Side-chain replacements in a minibinder against a Marinomonas protein

The target was the dATP/dGTP diphosphohydrolase N-terminal domain-containing protein from Marinomonas.

Target sequence: MVTINSESKIAPTWFKSDRDESGDVEWLLKPLSGLEFMQVQSGASINSEGHFTYSGQAMRDALRFAIQNWKGFFDAEGKPIEYSQHMLNLVKQKYLVEVFNEIINRAFIREYEEKN

Starting binder sequence: NRLLAQFLEVTKKSKNAKNRAFLFMFRFMFYQITQSGLEDDEEVQEAFDEFVDAILEADDKDDDESKDKVVETYSRLRQLLRRLRRRRRRRRR

The predicted pose of the binder on its target:
């Protein structure tokens, strides 16, 4: 008999961007599952210069797996833009890298940081 | 730069790494520190020293207590980087 641990039922939490000058941008992030994290980590490598890199596919996978919603994005008329994975194509790389780093940091720490 | 020296030291030892996950955590945290421009900050240097020491101890002892210390010091670094980035943002206002 194979038993599957279902402890990954951790609620998503909001992450406030440190790089957004307005202070309004937030990202709703769920923890990566064990399989999702394994898939993302399979795209990590260390190049010949010792530099740590993730493939573009691994970065896209992590963003798609973890991001559930956002706040602080507005159209030209000042109306909130609804989150969708397709809309991530419009976000500047520096913000996507920030969110990616947070997703991975949480995965290494087990994301929900037990109340110690 | 002391962080660079520590990075190179741990990178050399990684060829014999017993715990690949800690090596990735180390390299990913070093990348985040340099990306933030905080490699010369004394608090960051001290916290990074503690993290490196925890990795080396966990690699040697390979027990749950030492591995928990790695995660604990990593989390402290993450929180410190966020605090320092927020402090810089407040000053610019």
């Amino acid at each position: 008999m194979v038993t599957i641990n279902s402890e990954s039922k951790i609620a998503p939490t909001w992450f406030k961007s440190d790089r957004d000058e307005s202070g309004d941008v937030e990202w709703l992030l769920k923890p990566l599952s064990g399989l999702e994290f394994m898939q993302v980590q399979s795209g990590a490598s260390i190049n010949s210069e010792g530099h740590f890199t993730y493939s573009g596919q691994a970065m896209r996978d992590a963003l798609r797996f973890a991001i559930q919603n956002w706040k602080g994005f507005f159209d030209a008329e000042g109306k909130p833009i609804e989150y969708s994975q397709h809309m991530l194509n419009l976000v500047k790389q520096k913000y996507l890298v920030e969110v990616f780093n947070e997703i991975i940091n949480r995965a290494f720490i087990r994301e929900y940081e037990e109340k110690n | 730069n002391r962080l660079l020296a520590q990075f190179l030291e741990v990178t050399k030892k990684s060829k014999n790494a017993k715990n690949r996950a800690f090596l990735f955590m180390f390299r990913f945290m070093f990348y985040q520190i340099t990306q933030s421009g905080l490699e010369d900050d004394e608090e960051v240097q001290e916290a990074f020293d503690e993290f490196v020491d925890a990795i080396l101890e966990a690699d040697d002892k390979d027990d749950d207590e030492s591995k928990d210390k790695v995660v604990e010091t990593y989390s402290r670094l993450r929180q410190l980087l966020r605090r320092l980035r927020r402090r810089r943002r407040r000053r610019r206002r």

All structures were predicted, and the binding outcomes were computed from them rather than measured.

Round 1. The starting binder received F28→V and R78→K. In helix 2, F28 had packed against target F52, Y54, N101, I104 and F108. In helix 4, R78 had formed a salt bridge with target E102, rested on N105 and lain near the like-charged R106. The variant was predicted to be strongly affinity-reducing, and the starting design remained the running best. No reliable complex emerged. Valine may have underfilled the largely hydrophobic site, but the effects of the two replacements could not be separated.

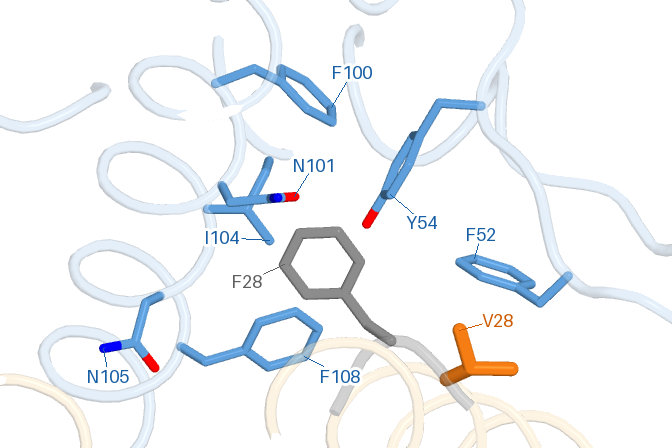
F28→V near target F52, Y54, I104 and F108, with the old side chain in gray, the new one in orange and target residues in blue. In every panel, a dashed line is a polar contact in that particular model; the discussion ignores those that don't recur across predictions.

Round 2. Y74→Q replaced a helix 4 tyrosine that had hydrogen-bonded to target N105 and lain against N105, F108 and I109. With Y74→Q in place, predicted binding fell far below that of the running best. The binder could not be placed with confidence. Glutamine can form hydrogen bonds, so the more likely deficit was the ring's broad packing surface.

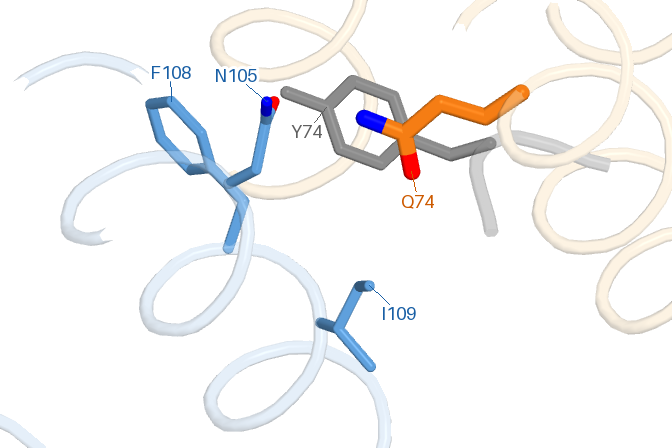
Y74→Q with target N105, F108 and I109.

Round 3. Q32→T in helix 2 was combined with S75→Y in helix 4. Q32 had contacted target N101 and hydrogen-bonded to N105, while S75 had only grazed target I109. The computed verdict was that the pair strongly destabilized binding. The bound arrangement was uncertain. Threonine may have been too short to reach the asparagines, or tyrosine too bulky for its site.

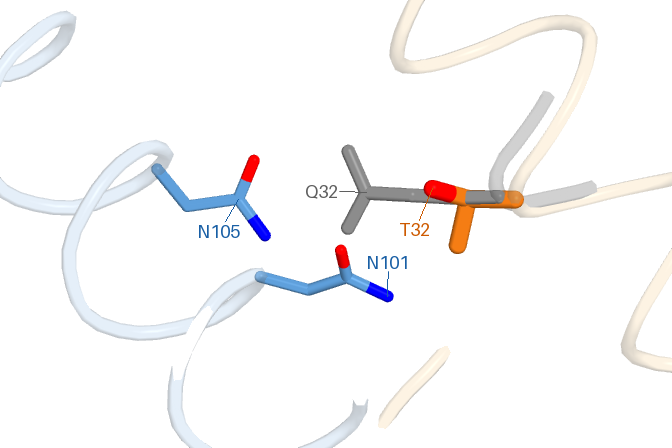
Q32→T with target N101 and N105, the variant superimposed on the earlier design's pose.

Round 4. R93→H changed the binder's last residue, which lay in a loop and had made no persistent contact with the target. With R93→H, predicted affinity stayed about where it was, and the replacement was not kept. Histidine likewise found no steady partner, suggesting that this position lay outside the interface.

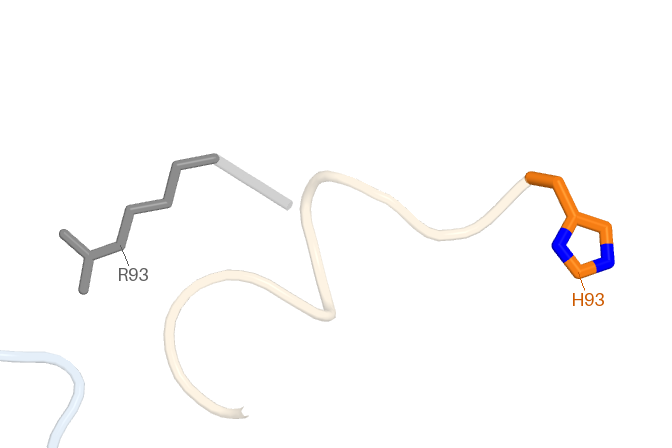
R93→H, with the old binder superimposed on the new pose and no target residue near enough to draw.

Round 5. R82→Q altered a helix 4 arginine that had packed against target F15, hydrogen-bonded to the K16 backbone and formed a salt bridge with D18. Applied to the running best, it yielded a looser predicted binder. Glutamine only brushed target F15, D18 and E102. The shorter, neutral side chain probably lacked both the reach and the charge that suited this site.

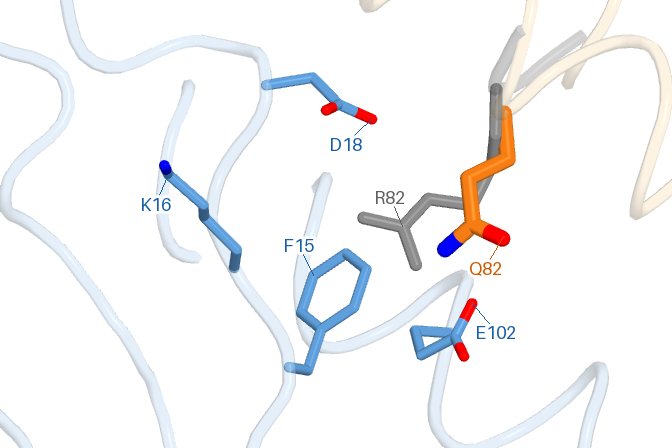
R82→Q with target F15, K16, D18 and E102.

Round 6. M25→F and R82→N were made together. M25, in helix 2, had rested on target F108, and R82 had engaged target F15, K16 and D18. The pair was a large loss for predicted binding. No dependable pose was obtained. Asparagine presumably shared the shortcomings of glutamine at position 82, and a rigid ring at 25 may have added crowding, although M25→F was not tested alone.

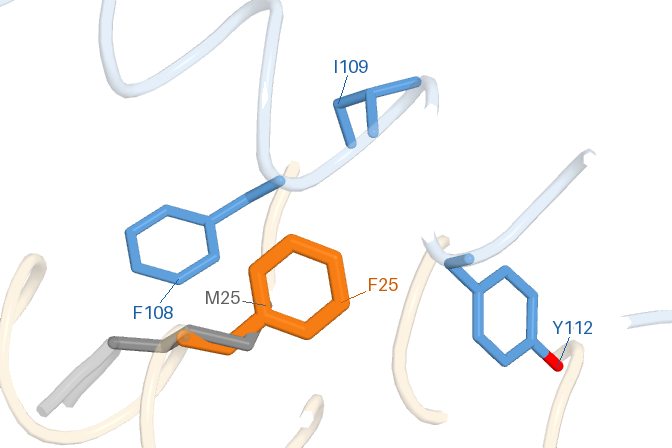
M25→F with target F108, I109 and Y112.

Round 7. V71→H replaced a helix 4 valine that had sat against target I109. In the modelled complex, this was a strongly affinity-reducing change. The contacts of the histidine could not be assigned reliably. A larger, more polar ring was probably a poor match for the aliphatic surface that valine had covered.

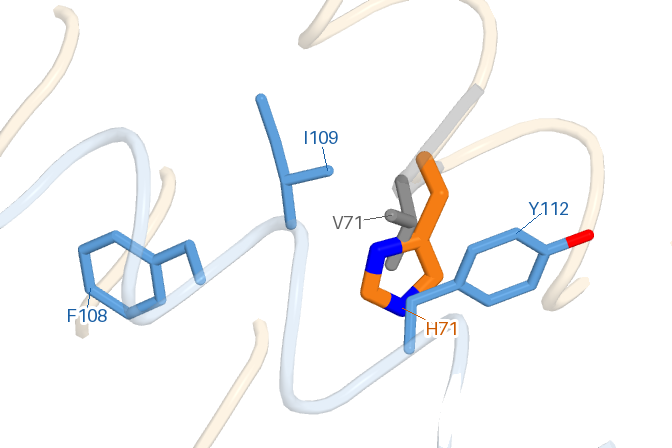
V71→H with target F108, I109 and Y112.

Round 8. R20→F changed a helix 2 arginine that had no consistent partner on the target. With R20→F in place, predicted binding fell sharply. No well-defined complex resulted, and the contacts did not explain why. An indirect effect on the binder's fold or surface charge was possible.

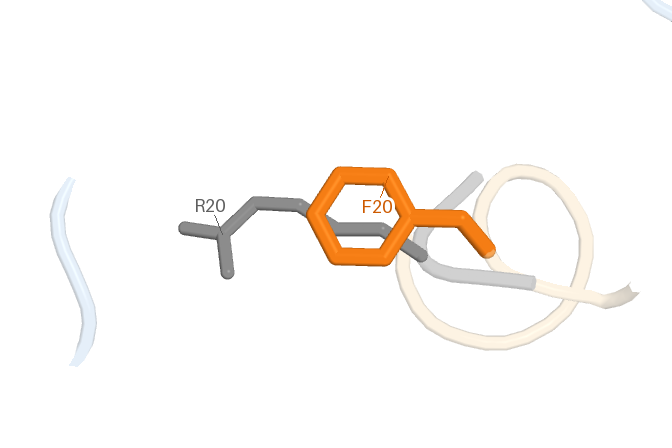
R20→F, with no target residue near enough to draw.

Round 9. Q32→G removed the side chain that had touched target N101 and hydrogen-bonded to N105. With Q32→G, the computed affinity dropped far below that of the running best. The binder's placement was unresolved. Glycine offers no side chain for packing and tends to destabilize helices, and either property may have contributed.

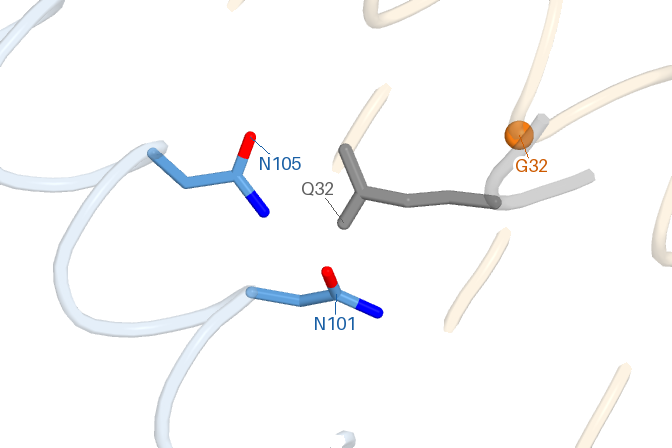
Q32→G with target N101 and N105.

Round 10. Q32→L put a nonpolar residue of similar size in place of the same glutamine, beside target N101 and N105. Applied to the running best, it yielded a much looser predicted binder. Again the pose was unreliable. Because leucine favors helices, a plausible cause was the loss of the hydrogen bond, which this particular, easily disturbed interface may have been unable to spare.

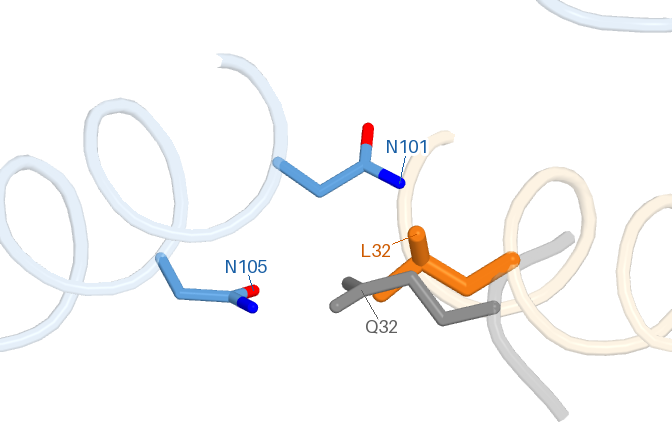
Q32→L with target N101 and N105.

Round 11. F28→L exchanged the ring that had nestled among target F52, Y54, N101, I104 and F108 for an aliphatic side chain. It was a large loss for predicted binding. No trustworthy contacts could be read. Hydrophobicity alone appeared insufficient: the site probably called for the size and flat face of phenylalanine, a reading also consistent with round 1.

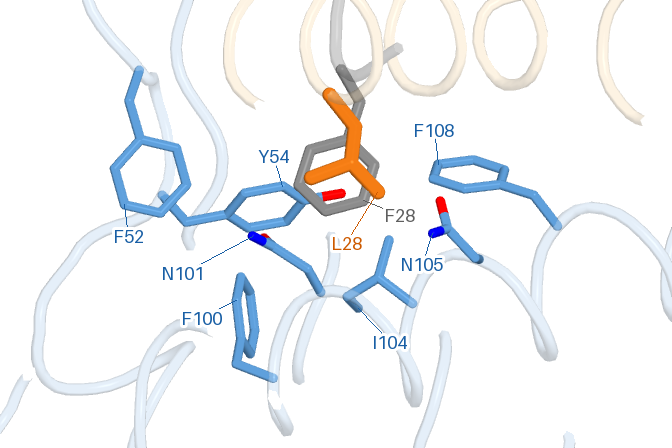
F28→L near target F52, Y54, N101, I104 and F108.

Round 12. A21→L and Y31→M were introduced together in helix 2. A21 had made only glancing contact with target F108, as had Y31 with target N101. The variant was predicted to be affinity-enhancing and became the running best, carrying both replacements forward. L21 packed against target F108, E111 and Y112, whereas M31 only skimmed F52 and N101. Elsewhere, binder F28 gained contact with target N105, and binder R89 hydrogen-bonded to the backbone of target D18. Leucine plausibly extended the hydrophobic interface to a surface beyond alanine's reach, but neither replacement could be credited alone.

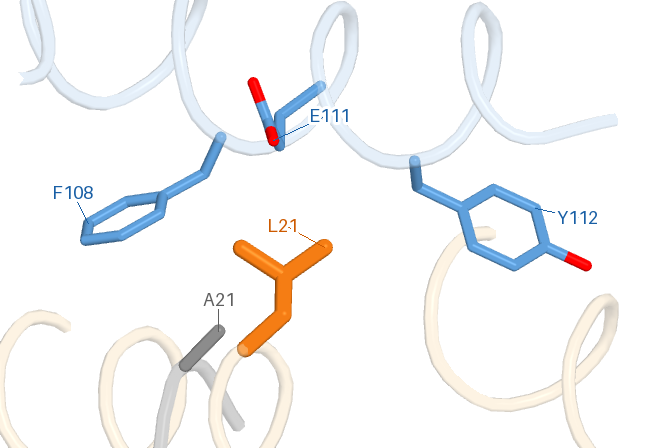
A21→L with target F108, E111 and Y112.

Round 13. R27→I replaced a helix 2 arginine that had lain along target I46 and F52 and hydrogen-bonded to the G50 backbone. With R27→I in place, predicted binding fell far below that of the running best. Isoleucine retained only the F52 contact. Binder F7 also parted from target G50, and binder F24 from target F52. The β-branched side chain may have changed how helix 2 was seated, although the contacts did not establish which loss, if any, was responsible.

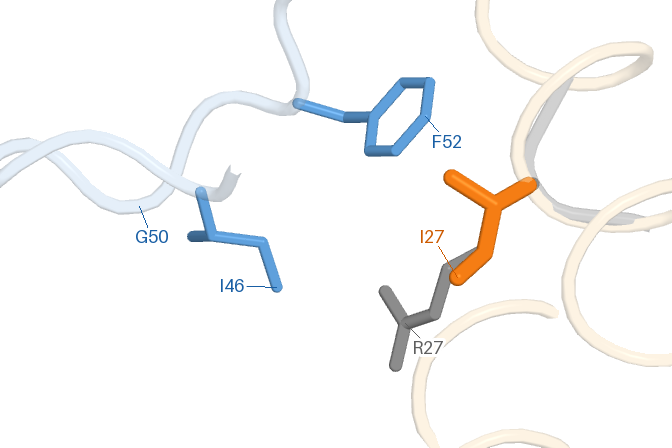
R27→I with target I46, G50 and F52.

Round 14. F24→N placed a small polar residue in helix 2 where phenylalanine had contacted target F52 and F108. The computed verdict was that it stabilized binding, and the variant became the running best. N24 kept the F108 contact but not the one with F52, and binder R27 lost its hydrogen bond to target G50. These losses did not explain the gain. One possibility was that removing a bulky ring let neighboring side chains settle more comfortably.

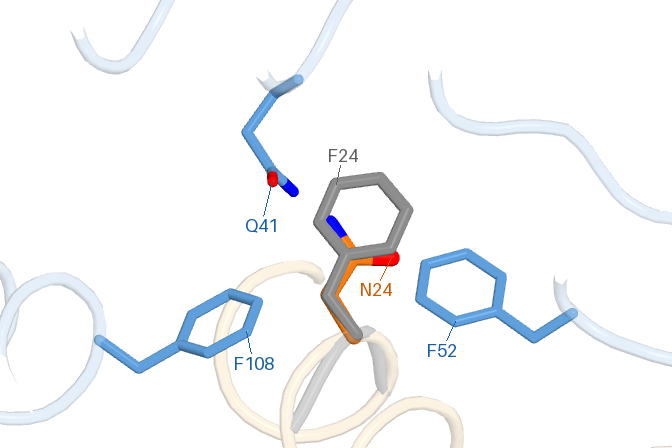
F24→N with target Q41, F52 and F108.

Round 15. F7→Y added a hydroxyl to a helix 1 ring that had rested on target G50. With F7→Y, predicted affinity stayed about level, and the running best was unchanged. Tyrosine preserved the packing and added a hydrogen bond to the G50 backbone. That bond may merely have repaid the cost of separating the polar groups from water.

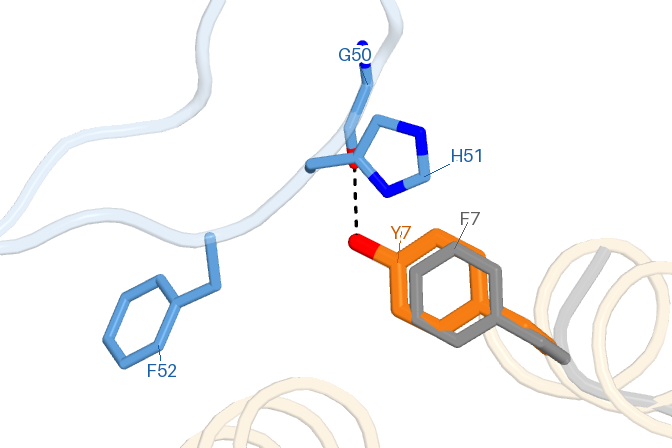
F7→Y with target G50, H51 and F52.

Round 16. R27→L was combined with Q32→L. R27 had packed against target I46 and F52, while Q32 had touched target N101 and hydrogen-bonded to N105. The pair yielded a binder predicted to be roughly equivalent to the running best, and was not carried forward. L27 retained only the F52 contact and L32 only the N101 contact. Binder F7 lost target G50, and binder F28 lost target F52 and Y54. The contacts did not account for this tolerance, which contrasted with rounds 10 and 13. The replacements already adopted may have made the interface more forgiving, or leucine may have suited position 27 better than isoleucine. Compensation between the two leucines also remained possible.

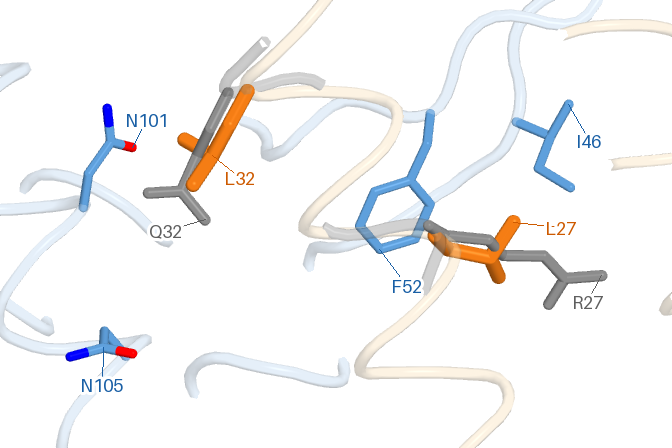
R27→L and Q32→L with target I46, F52, N101 and N105.

The best design overall came from round 14. It carried A21→L, F24→N and Y31→M, and was predicted to bind far better than the starting design, with a confidently modelled interface.

Final binder sequence: NRLLAQFLEVTKKSKNAKNRLFLNMFRFMFMQITQSGLEDDEEVQEAFDEFVDAILEADDKDDDESKDKVVETYSRLRQLLRRLRRRRRRRRR

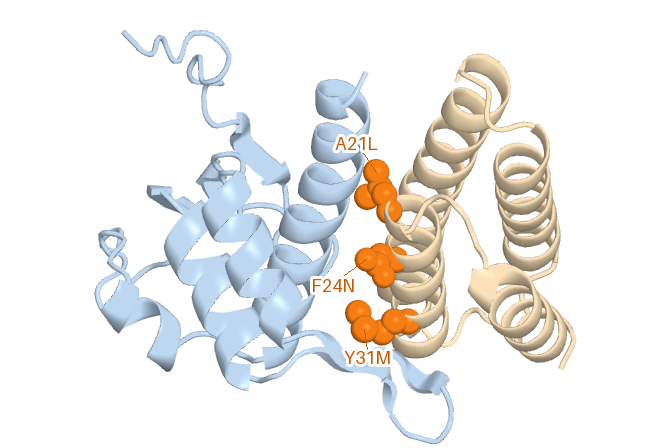
The final complex, with the target in pale blue, the binder in pale orange and side chains that differ from the start as orange spheres.

The predictions favored a binder that used helices 2 and 4 to cover the target's helical surface from F100 to Y112, together with strand residues F52 and Y54. On the binder, they favored aromatic rings at 28 and 74 and a compact hydrophobic residue at 71. Leucine at 21 and methionine at 31 were favored as a pair, and in the final model they reached target Y112 and Y54, respectively. At 24, asparagine was preferred to phenylalanine despite touching less of the target.

Among polar positions, the predictions favored a long, positive side chain at binder position 82, facing target D18. Binder R78 and R86 formed further salt bridges, with target E102 and D18, but were not tested individually. Glutamine at 32 and arginine at 27 were the safer choices, although leucines at both were tolerated in the improved binder. The predictions argued against shrinking binder F28, removing the ring at 74 or the charge at 82, and introducing histidine at 71, isoleucine at 27, glycine at 32 or phenylalanine at 20.